Design review: a nanobody against a putative bacterial gamma-glutamylcyclotransferase

Target, a putative gamma-glutamylcyclotransferase from bacteria: MRPQQGGPMHLFAYGTLMCAEIMQQVAGCLPAQGPATLAGFRRCRLRGEEYPAIVGQPDAVVQGVVYFEVSAAAWQRLDRFEGEMYERRAVQVNGPDGRSLAADTYVIRPAFAPLLLPAEWSYAEFLHTGRQRFAAGYAGFAALKTGQEAER

Starting binder, a nanobody: QVQLVETGGGLVQAGGSLRLSCAASGRTSGIYTMAWFRQAPGTEREFVALILRFGGTLYADSVKGRFVISRDNDKNMAYLQMNSLKSEDTAIYYCGAREGGPGGAGLESSGYIYWGQGTQVTVSS

Modelled complex:
Amino acid sequence: MRPQQGGPMHLFAYGTLMCAEIMQQVAGCLPAQGPATLAGFRRCRLRGEEYPAIVGQPDAVVQGVVYFEVSAAAWQRLDRFEGEMYERRAVQVNGPDGRSLAADTYVIRPAFAPLLLPAEWSYAEFLHTGRQRFAAGYAGFAALKTGQEAER
Amino acid sequence: QVQLVETGGGLVQAGGSLRLSCAASGRTSGIYTMAWFRQAPGTEREFVALILRFGGTLYADSVKGRFVISRDNDKNMAYLQMNSLKSEDTAIYYCGAREGGPGGAGLESSGYIYWGQGTQVTVSS
């Protein structure tokens, strides 16, 4: 697990967290944001799910959003939201001004790779058809906090 | 709170089939992941299969191709169809459940909040 570096770390979001309403509900705030790209990854659909994962692929690029200076409290909520399926990984993204910047992103852990499908995940399709189904599943966010607490 | 009850265990000859059921009751609307674990004497609970709310499935390597997990969200049921049973499959099978969203999947028993009392599966040769 990479420790926090200097100031608050940026988040590269490539899936459901690109939706500002979802990000605000998950993180408890909506940090400043802008468009960003992540080279060397491809964004895949997950079998039976409305949210995506990214996997390494040298010639691919993922279009997403960078959220700047995500607070420690927001990171705790994000880590709980992403859970055991993903791990945080340091990456370099091309930011809104064309400059490279360091960010953390959530990458699927190998144990969950069997859920991956070869089809690319579409944010536009998610907004059109998948968001309502995802929001139904998200209704358990408060219970996820309780579940994390109960594990102790 | 949620209560889980397993049924369908029993004695079966090697090569045979059994279907386990797990009924969830109580405050079930928040359940995202349902899973089967098993425990043979002298071992820790071992992951068998999980199913996410909208149908994603994962299996332990030892059961892949032989076992099929499914769920019926309207009835709050999960099922484990066990085919081509082997003596190594003998164990108490436990249904587990946890709440949460995308990050609710887990391969470790410690990640599950709700548990049934288990149902014995015995595979004779």

Both the structures and the binding outcomes described here were computed by a structure prediction model; none of them was measured in the laboratory.

The first variant carried p.Phe54Gly, in the binder's CDR2 loop (residues are numbered sequentially along each chain). Phe54 made only light contact with the target's Gly48, Glu49, Arg133 and Gly137. The variant was predicted to bind more tightly than the starting design and became the current lead. Gly54 now made a hydrogen bond to target Glu49 through its own backbone. A large aromatic ring that found little to press against was probably contributing little, and removing it may have let the loop sit closer.

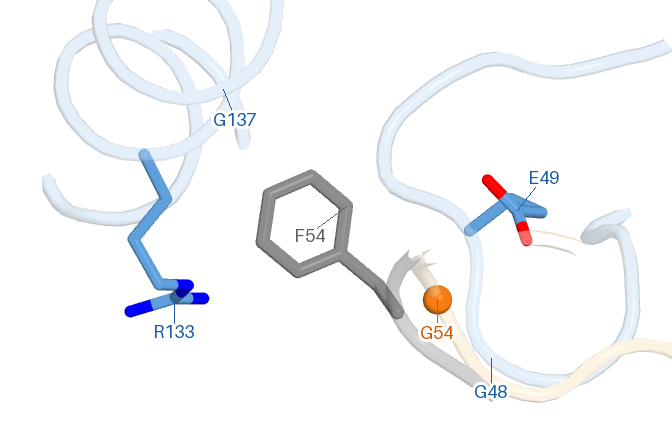
Close-up of p.Phe54Gly, with the old side chain in gray, the new residue in orange and target residues Gly48, Glu49, Arg133 and Gly137 in blue. In every panel, a dashed line is a polar contact in that particular model; only those that persist from model to model count as bonds in the text.

The next variant combined p.Tyr32Glu + p.Arg53Trp + p.Gly54Asp + p.Gly106Thr. In the current lead, Tyr32 of CDR1 hydrogen-bonded to target Glu49 and Tyr51, and the backbone of Gly54 also reached Glu49. Arg53 lay near Gly137 and Tyr138, and Gly106 of CDR3 lay near Glu84 and Phe112. The combination was strongly disfavored by the calculation, and the lead was kept. The model could not settle on a placement for the variant, so there were no new contacts to read. Two of the replacements put negative charge close to target Glu49, which would be expected to repel, though the four effects cannot be separated.

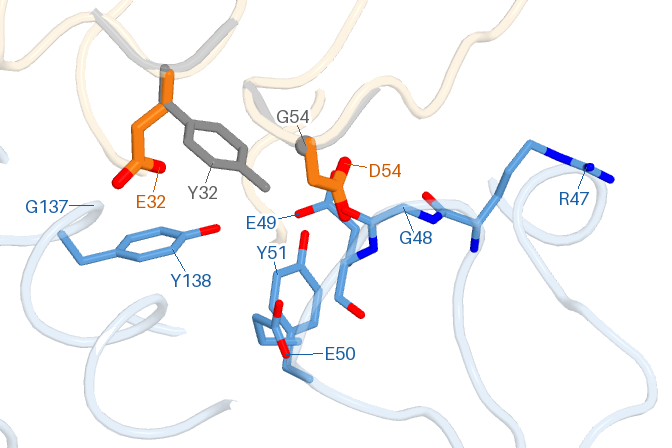
Close-up of p.Tyr32Glu and p.Gly54Asp, with the variant laid onto the earlier pose near target residues Arg47, Gly48, Glu49, Glu50, Tyr51, Gly137 and Tyr138.

p.Gly55Pro + p.Gly56Lys + p.Glu108Asp came next. Gly55 sat beside target Gly48 and Glu49, Gly56 sat beside Arg47, Glu49 and Leu115, and Glu108 of CDR3 was near Glu84. Binding was predicted to be much weaker, and the lead did not change. No reliable arrangement emerged for the variant. Both CDR2 replacements added bulk where glycine had left room, so crowding is a reasonable suspicion, but the variant does not show which change mattered.

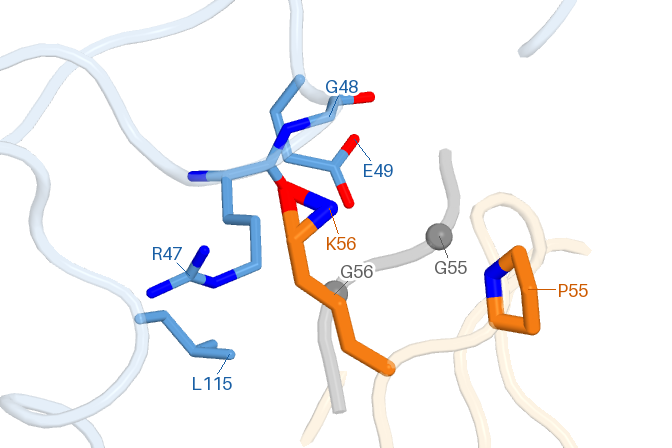
Close-up of p.Gly55Pro and p.Gly56Lys near target residues Arg47, Gly48, Glu49 and Leu115.

Another variant joined p.Leu58Gly + p.Gly106Asp + p.Leu107Gln. Leu58, at the end of CDR2, lay against target Phe112, Pro114 and Leu115. Leu107 of CDR3 rested on Phe112 while its backbone hydrogen-bonded to Glu84, and Gly106 was close to Glu84 and Phe112. These replacements together were predicted to impair binding severely, so the lead stood. The binding pose was lost in the model. Two greasy side chains facing a greasy patch had been removed or made polar, which probably weakened the hold there.

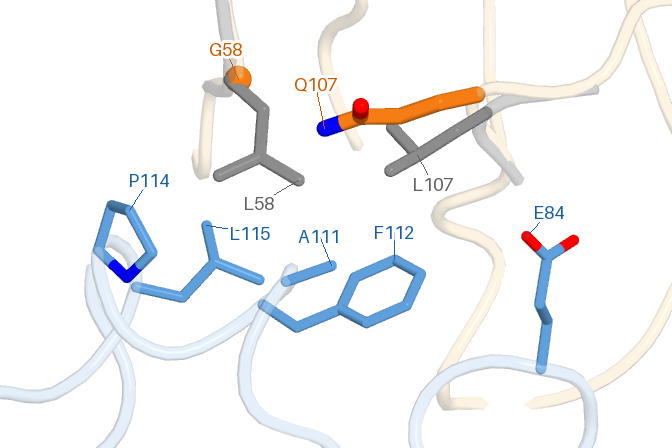
Close-up of p.Leu58Gly and p.Leu107Gln, with the variant laid onto the earlier pose near target residues Glu84, Ala111, Phe112, Pro114 and Leu115.

A single replacement followed, p.Pro102Val in CDR3. Pro102 lay against target Tyr51, Phe81 and Phe134, and its backbone hydrogen-bonded to Tyr51. The calculation disfavored this variant by a wide margin, and the current lead remained in place. Its position on the target became uncertain. Valine is also nonpolar and of similar size, so the contacts alone do not explain so large a drop.

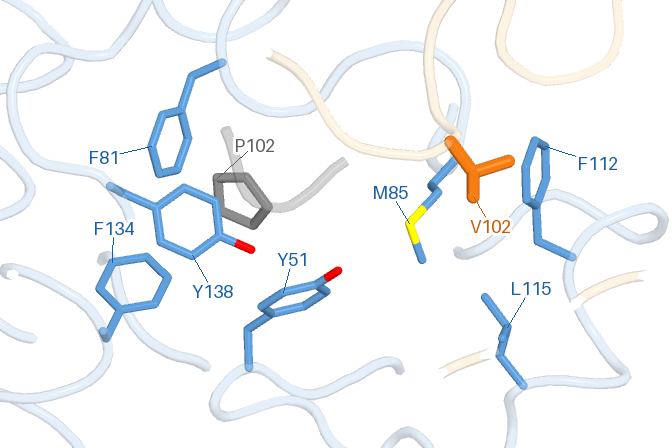
Close-up of p.Pro102Val, with the variant laid onto the earlier pose near target residues Tyr51, Phe81, Met85, Phe112, Leu115, Phe134 and Tyr138.

The same position was changed again in p.Leu52Tyr + p.Leu58Val + p.Pro102Phe. Leu52 of CDR2 lay against target Glu49, Leu58 covered Phe112, Pro114 and Leu115, and Pro102 held the contacts just described. The variant was predicted to bind far more weakly, and it was not carried forward. Once more the model gave no dependable placement. All three new side chains are largely nonpolar or aromatic, so loss of greasy character is not an obvious cause, and the contacts do not show which replacement did the damage.

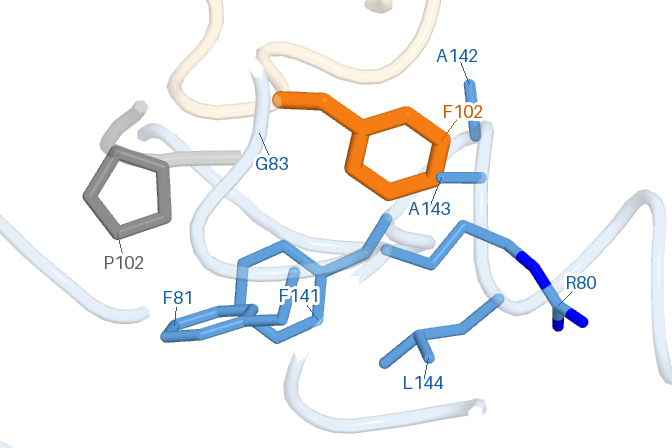
Close-up of p.Pro102Phe, with the variant laid onto the earlier pose near target residues Arg80, Phe81, Gly83, Phe141, Ala142, Ala143 and Leu144.

In p.Thr57Phe + p.Glu99Thr + p.Ala105Phe, the original Thr57 of CDR2 just reached target Leu115. In CDR3, Glu99 lay against Ala142, and Ala105 fitted against Met85 and Phe112. Predicted binding fell sharply, leaving the lead unchanged. The variant's pose could not be trusted. Two small residues had become large aromatic ones, and they may have been too big for the space, although the loss of Glu99 could also have contributed.

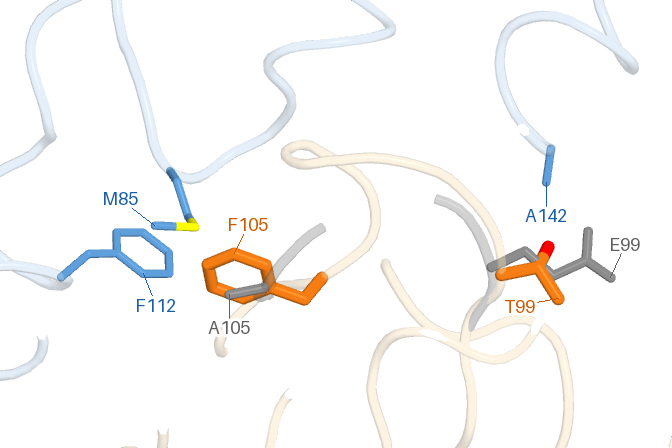
Close-up of p.Glu99Thr and p.Ala105Phe, with the variant laid onto the earlier pose near target residues Met85, Phe112 and Ala142.

The next variant held p.Gly56Ala + p.Gly101Ala + p.Gly103Gln + p.Ala105Tyr. Gly56 sat near target Arg47, Glu49 and Leu115, and Gly101 near Phe81, Tyr138 and Phe141. Gly103 ran alongside the stretch from Phe81 to Tyr86, and Ala105 lay on Met85 and Phe112. This set was heavily disfavored by the calculation, and the lead was retained. No stable docking was predicted. Every replacement enlarged a small residue at a close approach, so crowding is again the likeliest reading, with no single change isolated.

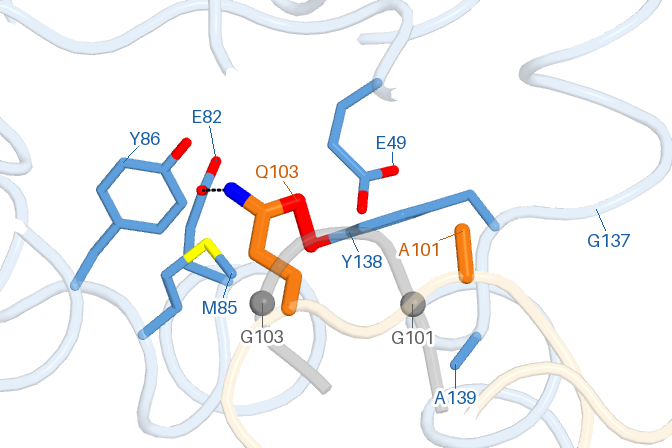
Close-up of p.Gly101Ala and p.Gly103Gln near target residues Glu49, Glu82, Met85, Tyr86, Gly137, Tyr138 and Ala139.

p.Gly56Arg was then tried alone, at the CDR2 glycine beside target Arg47, Glu49 and Leu115. It was predicted to bind much more weakly, and the lead held. The model lost confidence in where the binder sat. Here the result belongs to one residue: a long side chain probably does not fit where glycine did, and the nearby Glu49 did not rescue it.

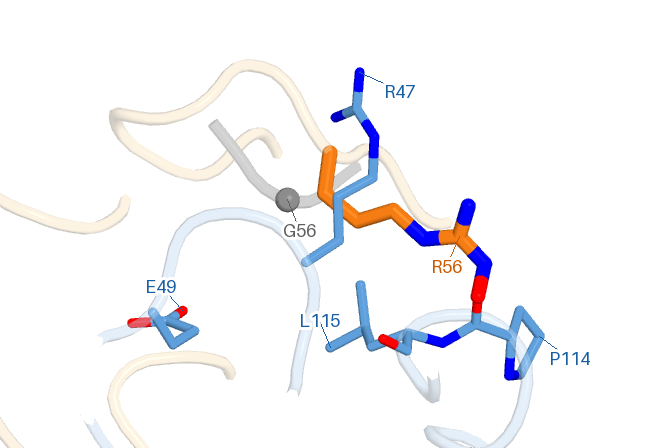
Close-up of p.Gly56Arg near target residues Arg47, Glu49, Pro114 and Leu115.

Another single replacement was p.Glu108Lys, in CDR3, where Glu108 came close to target Glu84. Binding was predicted to suffer badly, and the variant was set aside. The predicted pose dissolved here too. Swapping a negative charge for a positive one beside Glu84 might have been expected to help, so simple charge pairing does not explain this result.

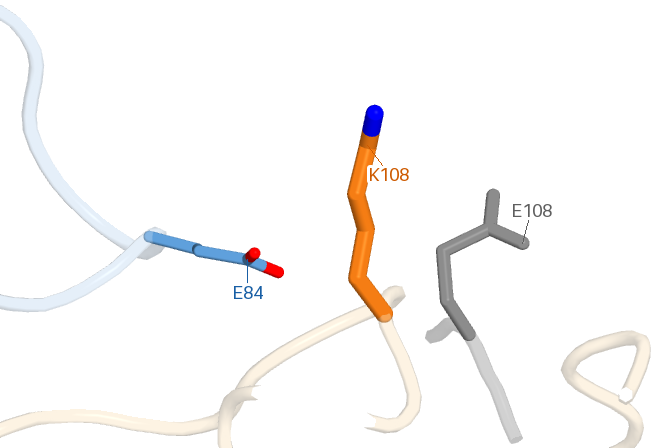
Close-up of p.Glu108Lys near target residue Glu84.

p.Gly56Ile + p.Gly104Leu + p.Gly106Tyr changed three glycines. Gly56 had its usual neighbors, target Arg47, Glu49 and Leu115; Gly104 had no lasting contact; and Gly106 was near Glu84 and Phe112. The variant was predicted to be far weaker than the lead, which stayed as it was. There was no trustworthy complex to examine. Added bulk is a plausible cause, but its location remains unresolved.

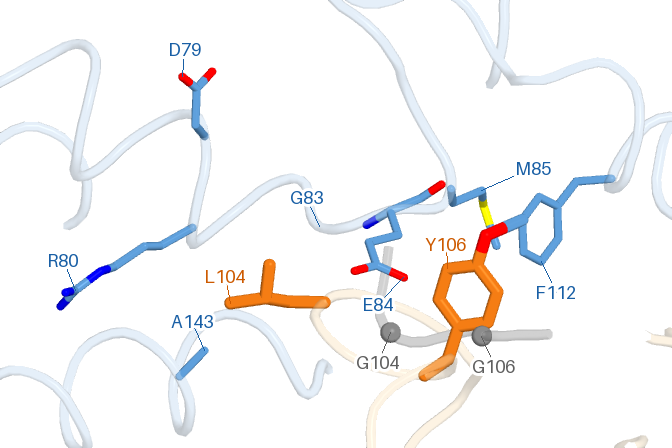
Close-up of p.Gly104Leu and p.Gly106Tyr near target residues Asp79, Arg80, Gly83, Glu84, Met85, Phe112 and Ala143.

The next variant was p.Leu58Ile + p.Pro102Val + p.Gly106Ser. Leu58 covered target Phe112, Pro114 and Leu115; Pro102 touched Tyr51, Phe81 and Phe134 and hydrogen-bonded to Tyr51 through its backbone; Gly106 lay near Glu84 and Phe112. This combination was predicted to improve binding and became the current lead. Ile58 kept Phe112 and Leu115, Val102 kept Phe81, and Ser106 hydrogen-bonded to Glu84. The new polar contact may have helped. Since Val102 alone had fared so poorly, its effect evidently depends on its companions.

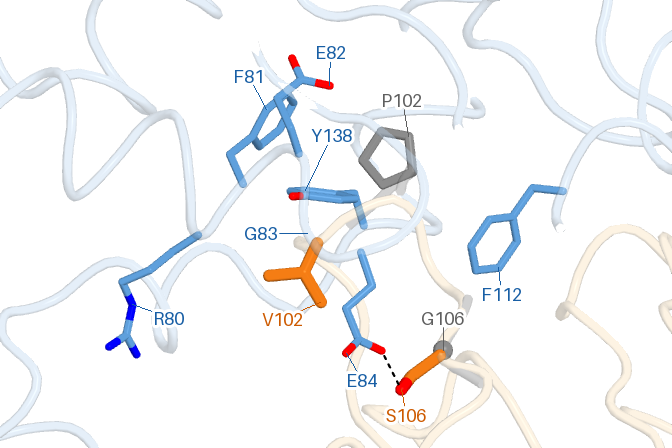
Close-up of p.Pro102Val and p.Gly106Ser, with the old binder laid onto the new pose near target residues Arg80, Phe81, Glu82, Gly83, Glu84, Phe112 and Tyr138.

Built on that lead, p.Thr57Val + p.Gly101Leu + p.Gly104Gln + p.Ala105Val followed. Thr57 grazed target Leu115, Gly101 was near Tyr138, Gly104 was near Tyr51 and Met85, and Ala105 lay on Met85 and Phe112. The variant was favored by the calculation and replaced the lead. Leu101 now lay against Phe134, Gly137 and Tyr138, the Gln104 side chain hydrogen-bonded to the backbone of Arg80 and Phe81, and Val105 kept its neighbors. The pose also shifted: Tyr32 gained a hydrogen bond to Tyr51, Gly103 paired backbone to backbone with Glu84 and Met85, and Leu52 left Glu49. Extra polar and nonpolar contact probably contributed, but the gain cannot be assigned to one replacement.

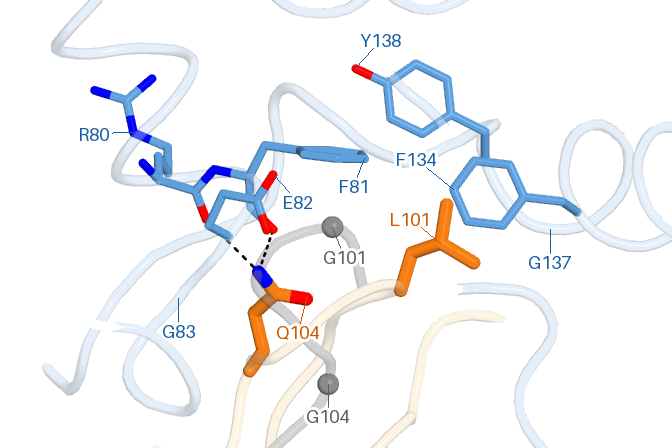
Close-up of p.Gly101Leu and p.Gly104Gln near target residues Arg80, Phe81, Glu82, Gly83, Phe134, Gly137 and Tyr138.

p.Thr33Val + p.Arg98Val + p.Leu101Gly + p.Gly111Asn came after it. Thr33 of CDR1 and, in CDR3, Arg98 and Gly111 had no lasting target contact in the lead, while Leu101 lay against target Phe134, Gly137 and Tyr138. Tighter binding was predicted, and this variant became the current lead. Gly101 kept only a light touch on Tyr138, and Asn111 came near Glu84. As the pose shifted, Ile58 regained Pro114, Leu107 regained its backbone hydrogen bond to Glu84, and Gly103 paired with Phe81 instead of Glu84 and Met85. These recovered contacts may outweigh what Leu101 gave up, although the replacements were not tested apart.

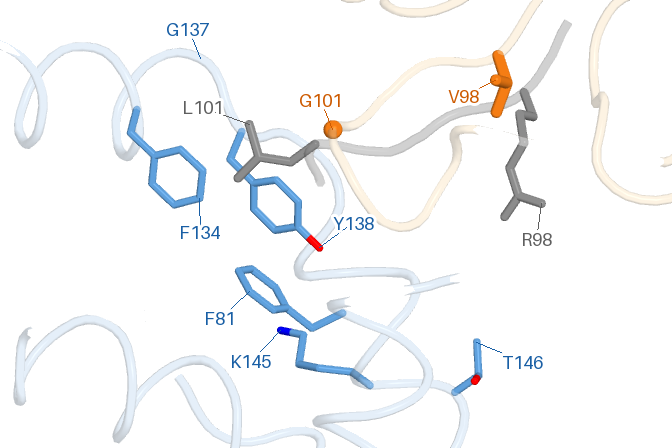
Close-up of p.Arg98Val and p.Leu101Gly near target residues Phe81, Phe134, Gly137, Tyr138, Lys145 and Thr146.

The last variant was p.Tyr32His + p.Gly54Ala + p.Gly56Asp + p.Leu107Asn. Tyr32 lay on target Glu49 and hydrogen-bonded to Glu49 and Tyr51. Gly54 was near Arg47, Gly48 and Glu49, and Gly56 near Arg47 and Leu115. Leu107 rested on Phe112 and held Glu84 through its backbone. The calculation disfavored the set strongly, so the lead was unchanged. The model again found no convincing pose. Placing polar asparagine against Phe112 is one likely weakness among several possible ones.

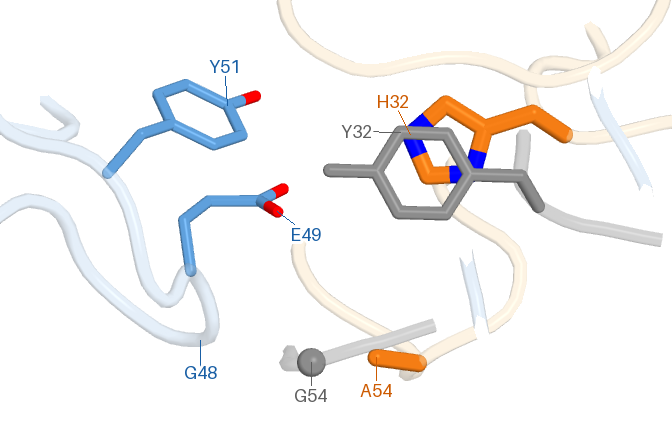
Close-up of p.Tyr32His and p.Gly54Ala near target residues Gly48, Glu49 and Tyr51.

The overall best was therefore the variant that introduced Val33, Val98, Gly101 and Asn111, predicted to bind far better than the starting design: QVQLVETGGGLVQAGGSLRLSCAASGRTSGIYVMAWFRQAPGTEREFVALILRGGGVIYADSVKGRFVISRDNDKNMAYLQMNSLKSEDTAIYYCGAVEGGVGQVSLESSNYIYWGQGTQVTVSS

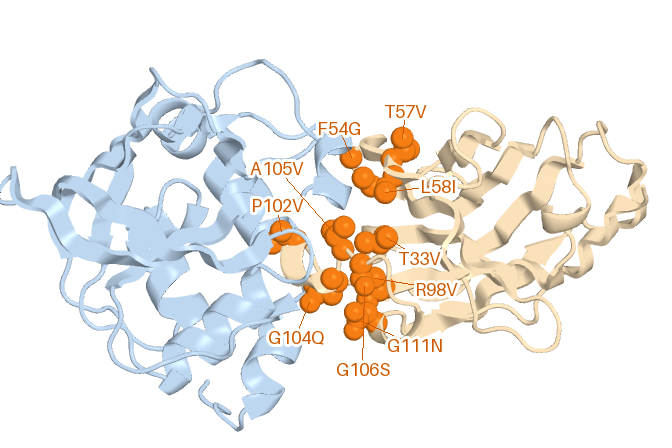
The whole final complex, with the target in pale blue, the binder in pale orange and the side chains that differ from the start shown as orange spheres.

What the predictions favor against this target is a compact, mostly nonpolar surface with a few well-placed polar contacts. Around target Phe112, Pro114 and Leu115, they favor branched, greasy side chains: isoleucine at 58, valine at 105 and leucine at 107. Glycine at 58, polar residues at 107 and large aromatics at 105 all appeared in losing combinations. Tyrosine at 32 suits target Glu49 and Tyr51, and Arg53 reaches the backbone of Gly137. Serine at 106 can hydrogen-bond to Glu84.

Glycine is best kept at 56, where arginine alone was costly and every other replacement tried sat in a losing set. Glycine at 54 and 103 also looks worth keeping, on less isolated evidence. Valine at 102 lies against Tyr51, Phe81 and Tyr86 in the final design, but it should be moved only together with its partners, because alone it failed. Glu108 should stay despite its closeness to Glu84, for reasons the contacts do not reveal. Above all, the predictions advise against adding bulk or charge to the tight glycine positions of CDR2.